Designing a nanobody against TnpV

The site on the bacterial protein TnpV poses a problem of mixed chemistry. Its helices set greasy side chains beside acidic and basic ones, so a binder must cover nonpolar surface without stranding charged groups away from water. All structures and outcomes here are computed, and none has been checked by experiment.

Target sequence: MKEKIIENGIEYVKRGDYYYPNVEVPKKRYPIGVYGRLHKEFIKEYRKGFYTSLILQGKLDEYIYEIDREAYNMLNDLISKYAEQEGVTEKLKAENQMLWVQRMNNIRSRVTDIVNSDFIFV

Starting nanobody: QVQLVESGGGLVQAGGSLRLSCAVSGRTFIVFIVGWFRQAPGKEREFVAGIKIYTGKAYVADSAKGRFTISRDNAKNSVYLQMDSLKPEDTALYYCAAPRKSPGFNPYSPSSYDYWGQGTQVTVSS

A model of the two together, with the target as the first chain:
Amino acid sequence: MKEKIIENGIEYVKRGDYYYPNVEVPKKRYPIGVYGRLHKEFIKEYRKGFYTSLILQGKLDEYIYEIDREAYNMLNDLISKYAEQEGVTEKLKAENQMLWVQRMNNIRSRVTDIVNSDFIFV
Amino acid sequence: QVQLVESGGGLVQAGGSLRLSCAVSGRTFIVFIVGWFRQAPGKEREFVAGIKIYTGKAYVADSAKGRFTISRDNAKNSVYLQMDSLKPEDTALYYCAAPRKSPGFNPYSPSSYDYWGQGTQVTVSS
């Protein structure tokens, strides 16, 4: 039996032995990481009006997904820029891998603090 | 400090085009969004367009929709406002602006922006 069928233009999904109309309000799938979850909890607690507005518009999940993606792109860009600026290069990695790891960990920590303070917890 | 420098303004006939540039510079800082605002004589600053630096998501005011396009060149630390089909009512001093922290819920208000350029005049003759 097919998991889904279409009859008279209406999609039906199989749940157990029966087909049901797939007419529920769709919940879009927005996979989010830690930054999206942190921002969501922050606005829920400290930006209640905005949080409620997003819920009423049905836009919360989309907004949090966009924040999560933006934070990830920002993190990667800043890590790359700080590494270049501070000489943490592939040459250093080949010459002294332990020092390279230490410097990258320091950069990642500092960048994470900036993203949290200036973007996520705002 | 963050500095923003607009360029590309000028005098153009109605129906013409202009491309404004916003060069963003300064010591280490994060630019989350660059917004373009305009101010005509006797009016308050109004949002024209904005672009998120790390996603490329663009926002365009209804008055400019279909006529203005915002874009970015992150390698040159620049944002561009392509203005087509210009009308006399587009005459204004155009500013680019950036916030110190993410503007979160209100990227459209001038009060969400902390750093402003000097402005570039756009004059559209009939």
């Amino acid at each position: 039996m097919k998991e889904k069928i279409i009859e008279n233009g209406i999609e039906y999904v199989k749940r157990g032995d029966y087909y049901y109309p797939n007419v529920e309000v769709p919940k879009k799938r927005y996979p989010i990481g830690v930054y999206g979850r942190l921002h969501k909890e922050f606005i829920k607690e400290y930006r209640k009006g905005f949080y409620t507005s997003l819920i009423l518009q049905g836009k919360l999940d989309e907004y949090i997904y966009e924040i999560d993606r933006e934070a990830y792109n920002m993190l990667n860009d800043l890590i790359s820029k700080y590494a270049e600026q501070e000489g943490v290069t592939e040459k250093l990695k080949a010459e002294n891998q332990m020092l390279w790891v230490q410097r990258m960990n320091n950069i990642r920590s500092r960048v994470t603090d900036i993203v949290n303070s200036d973007f996520i917890f705002v | 400090q963050v500095q923003l420098v607009e360029s590309g303004g000028g005098l153009v006939q109605a129906g013409g085009s202009l491309r404004l540039s916003c060069a963003v510079s300064g010591r280490t800082f994060i630019v989350f969004i660059v917004g373009w605002f305009r101010q005509a004589p006797g009016k308050e600053r109004e949002f024209v367009a904005g672009i998120k630096i790390y996603t490329g998501k663009a926002y365009v005011a209804d008055s400019a929709k279909g006529r203005f396009t915002i874009s970015r060149d992150n390698a040159k630390n620049s944002v561009y406002l392509q203005m087509d089909s210009l009308k006399p009512e587009d005459t204004a001093l155009y500013y680019c602006a950036a916030p110190r922290k993410s503007p979160g819920f209100n990227p459209y208000s001038p009060s969400s922006y902390d750093y402003w350029g000097q402005g570039t005049q756009v004059t559209v003759s009939s």

Numbering runs sequentially along each chain, not by an antibody scheme. Substitutions are always in the binder, and each variant is compared with the working design, the best one so far.

Q: In CDR3, S102 makes a backbone hydrogen bond with target D118 and rests on target F119. What does S102I do?

A: It is predicted to impair binding severely. Isoleucine loses both contacts and only grazes target Y63 and V122, while new contacts appear elsewhere. A branched side chain may not fit where the two backbones meet.

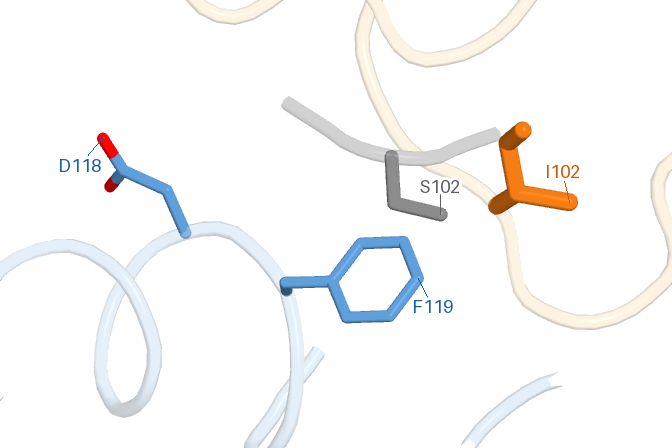
S102I near target D118 and F119, with the old side chain gray, the new one orange and target residues blue. Throughout, dashed lines are the polar contacts of just the one model drawn; the text counts only contacts that most of the models share.

Q: Binder T55, in CDR2, lies against target E70, and K101, in CDR3, against target D118 and V122. How does T55N/K101F fare?

A: Predicted binding is greatly impaired. The variant has no reliable placement on the target, so there are no contacts to interpret, and neither substitution can be blamed alone.

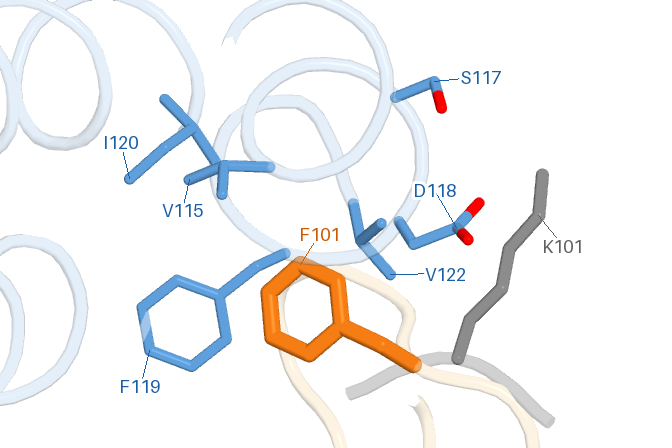
K101F laid onto the earlier pose, near target D118, F119 and V122.

Q: What about K101F/F105I, which replaces the same lysine along with the CDR3 ring that touches target F50?

A: Predicted binding is about the same, and the starting design stays. F101 touches target V122, while I105 finds no steady partner. The pose shifts: binder F29 takes over target L78 and I114 from I30, and binder R27 pairs with target D118. Gains and losses may cancel.

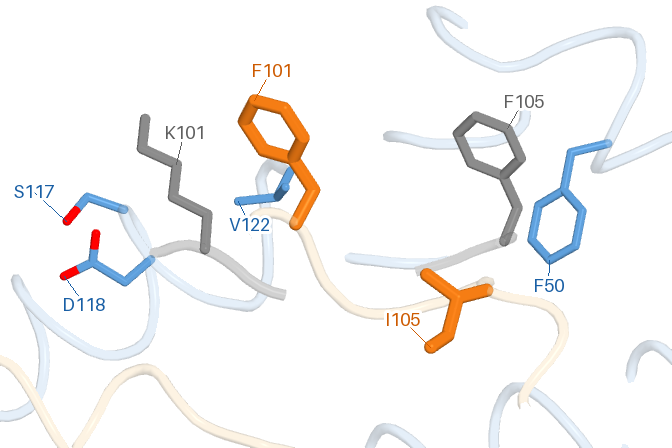
K101F/F105I near target F50, D118 and V122.

Q: Binder P99, in CDR3, has no steady contact with the target. What follows from P99A?

A: It is predicted to improve binding and joins the working design. Alanine has no steady contact either, but binder F29 replaces I30 against target L78 and I114, and framework N74 hydrogen-bonds to target K81 through a backbone group. Removing proline's rigid ring may let the loops settle differently.

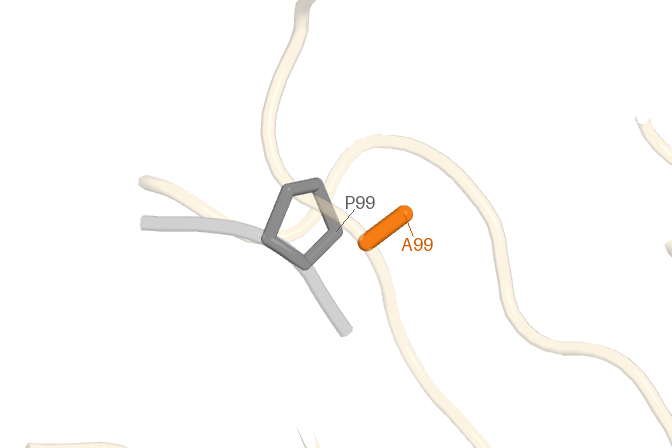
P99A, with no target residue close enough to draw.

Q: In CDR2, Y54 lies across target N73, M74 and D77, with a backbone hydrogen bond to N73. How does Y54I compare?

A: Binding is predicted to be much impaired, and the binder has no dependable pose. Isoleucine is nonpolar, but probably cannot reproduce the broad, flat face that tyrosine lays on this helix.

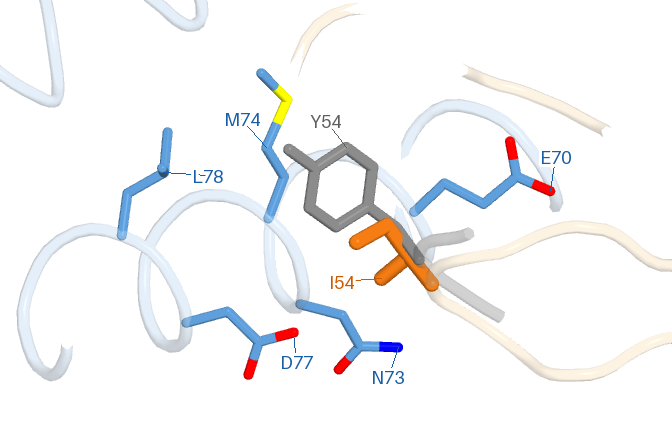
Y54I near target N73, M74 and D77.

Q: And Y54A, which trims that tyrosine to a methyl group?

A: This too is predicted to impair binding heavily, again without a trustworthy pose. Since both branched and small replacements fail, the likely cause is loss of the tyrosine itself rather than crowding.

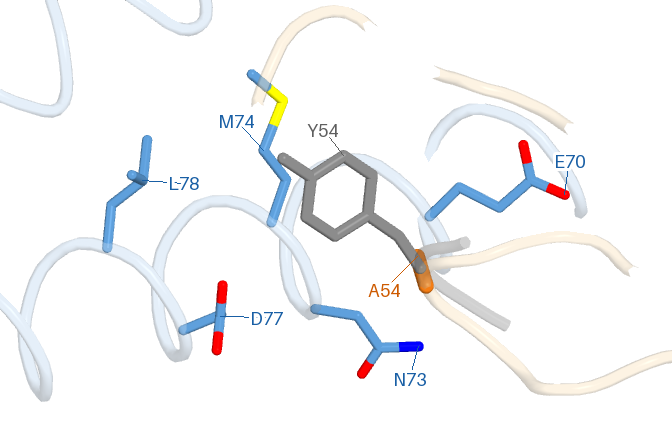
Y54A near target N73, M74 and D77.

Q: Binder F29, in CDR1, now covers target L78 and I114, while K101 touches target F119 and hydrogen-bonds to the backbone of F119 and V122. What comes of F29H/K101F?

A: The pair is predicted to improve binding, and both are carried forward. H29 keeps the packing and adds a hydrogen bond to target D118, while F101 nestles among target H39, I67, F119 and V122. Histidine plausibly suits the border between greasy and acidic surface, and phenylalanine a largely nonpolar cluster, but their shares of the gain cannot be separated.

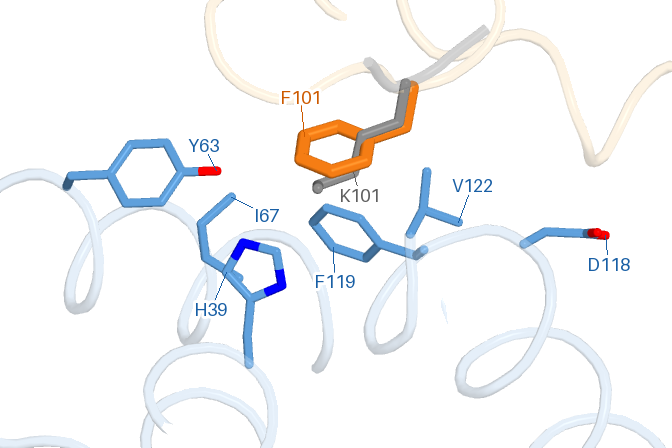
K101F near target H39, I67, F119 and V122.

Q: In CDR2, K57 only brushes target E66. Does K57Y make a difference?

A: Predicted binding is essentially unchanged, so lysine stays. Tyrosine makes no lasting contact, suggesting that this position contributes little.

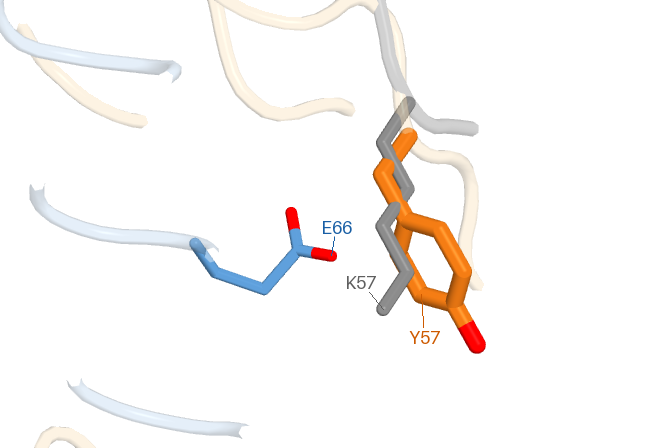
K57Y near target E66.

Q: Binder T55 still rests on target E70. What does T55N do by itself?

A: It is predicted to improve binding and is kept. N55 only skims target E70 and N73, and binder F32 loses a contact with E70, so the contacts do not explain the gain. Both halves of the unsuccessful T55N/K101F pair are now in the working design, suggesting that their effect depends on the surrounding sequence.

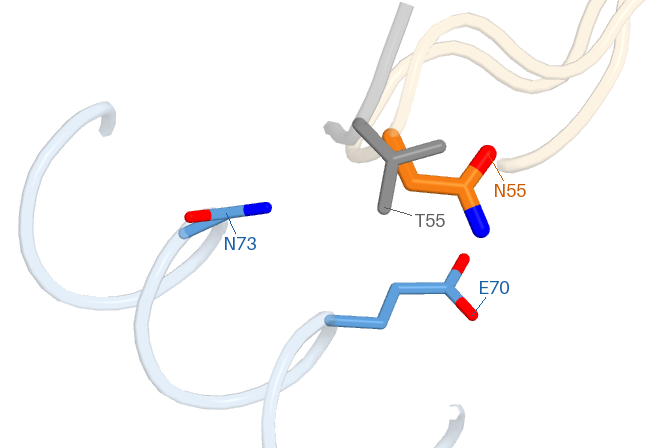
T55N near target E70 and N73.

Q: Binder H29 touches target L78, I114 and D118, and P103, in CDR3, sits against target F50 and V122. What is the effect of H29L/P103W?

A: A large impairment of binding is predicted, with no credible pose. Leucine cannot form histidine's hydrogen bond, and tryptophan is far bulkier than proline. Either or both could be responsible.

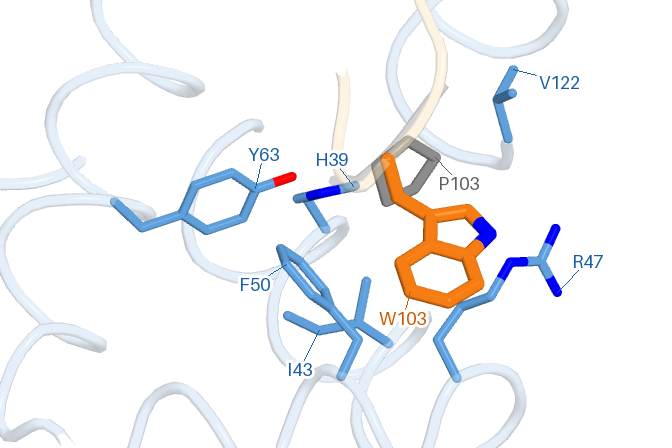
P103W near target R47, F50 and V122.

Q: What if P103F alone replaces that proline beside target F50 and V122?

A: It is predicted to impair binding. In a changed pose, the ring lies against target K59, E62, Y63 and E66, a mostly charged patch. The original spot may favor proline's compactness or stiffness, which would also fit the tryptophan result.

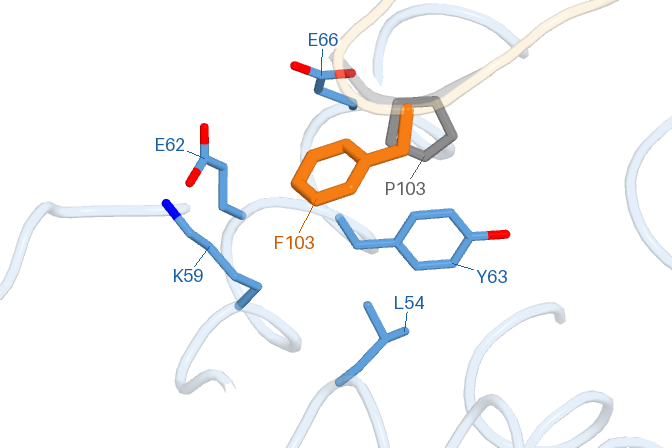
P103F near target K59, E62, Y63 and E66, with the old binder laid onto the new pose.

Q: In CDR1, F32 spans target M74 and F119. How does F32I turn out?

A: Predicted binding is impaired. Isoleucine keeps F119 but loses M74, probably because it lacks the ring's reach.

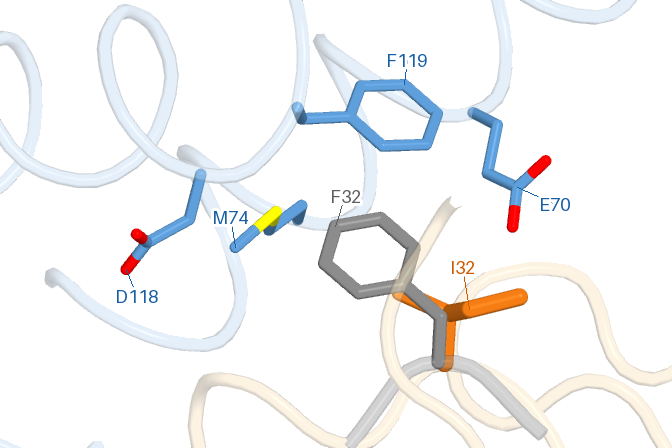
F32I near target M74 and F119.

Q: What about F32L/G104L, changing that ring and a CDR3 glycine that just grazes target F50?

A: Together they are predicted to impair binding sharply. L32 also misses target M74, and new contacts of L104 with target F50 and binder Y54 with target N73 do not compensate. Leucine may also strain the loop at 104, but the two effects are not separated.

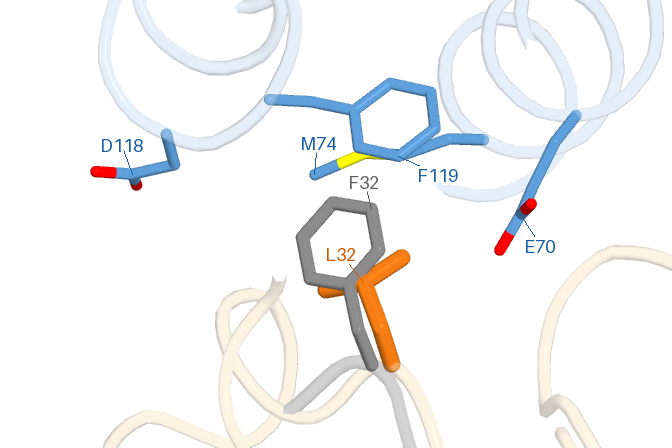
F32L near target M74 and F119.

Q: Binder F101 contacts target H39, I67, F119 and V122. What happens with F101Q?

A: The change is predicted to impair binding. Glutamine retains F119 and V122 but loses H39 and I67, and new salt bridges elsewhere do not make up for it. This supports a role for the ring in filling the cluster.

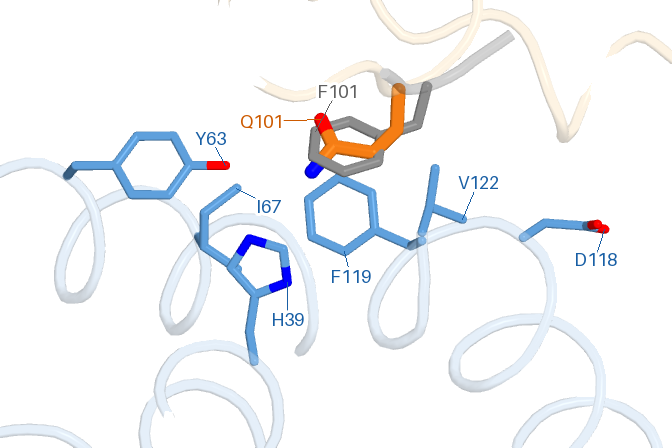
F101Q near target H39, I67, F119 and V122.

Q: Binder G104 makes only glancing contact with target F50. What does G104A bring?

A: Predicted binding holds level, and glycine stays. Alanine rests on F50, so a methyl group seems to fit without adding much.

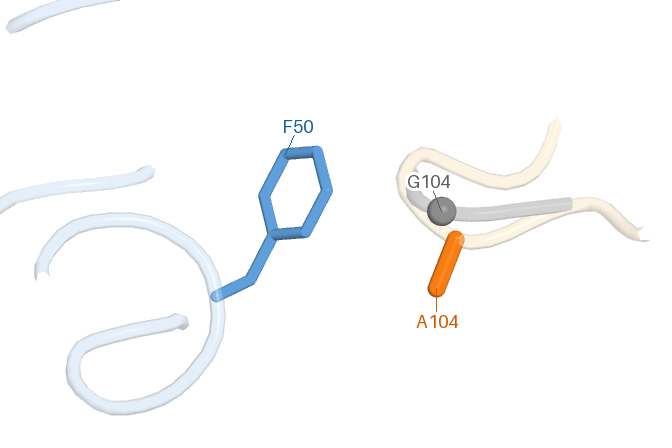
G104A near target F50.

The best design overall carries F29H/T55N/P99A/K101F. It is predicted to bind far better than the starting nanobody, with a confidently modelled interface.

Final sequence: QVQLVESGGGLVQAGGSLRLSCAVSGRTHIVFIVGWFRQAPGKEREFVAGIKIYNGKAYVADSAKGRFTISRDNAKNSVYLQMDSLKPEDTALYYCAAARFSPGFNPYSPSSYDYWGQGTQVTVSS

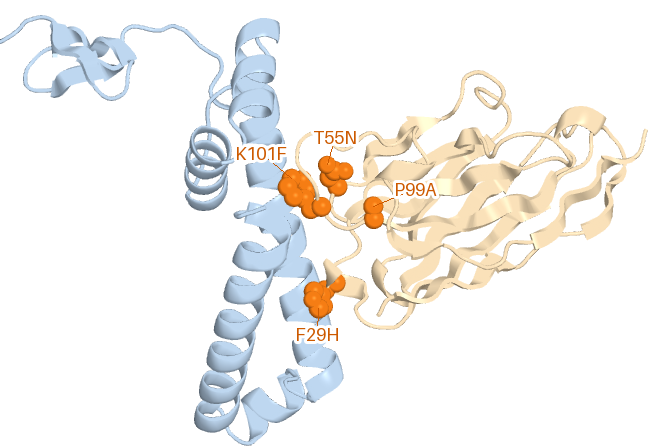
The final complex, with the target pale blue, the binder pale orange and side chains that differ from the start as orange spheres.

For this target, the predictions favor rings at the main contacts: tyrosine at binder 54 over target M74 and D77, phenylalanine at 32 across target M74 and F119, and phenylalanine at 101 among target H39, I67, F119 and V122. Histidine at 29 combines packing on target L78 and I114 with a hydrogen bond to D118, though it was never tested alone. Compact proline suits 103, against target F50 and V122. Binder K52 forms a salt bridge with target E70, and framework N74 and N77 hydrogen-bond to target K81, but these positions were not varied.

The predictions also favor alanine at 99 and, in this setting, asparagine at 55, despite little direct contact. They weigh against aliphatic replacements at 32 and 54, glutamine at 101, isoleucine at 102 and large rings at 103, and show no benefit from tyrosine at 57 or alanine at 104.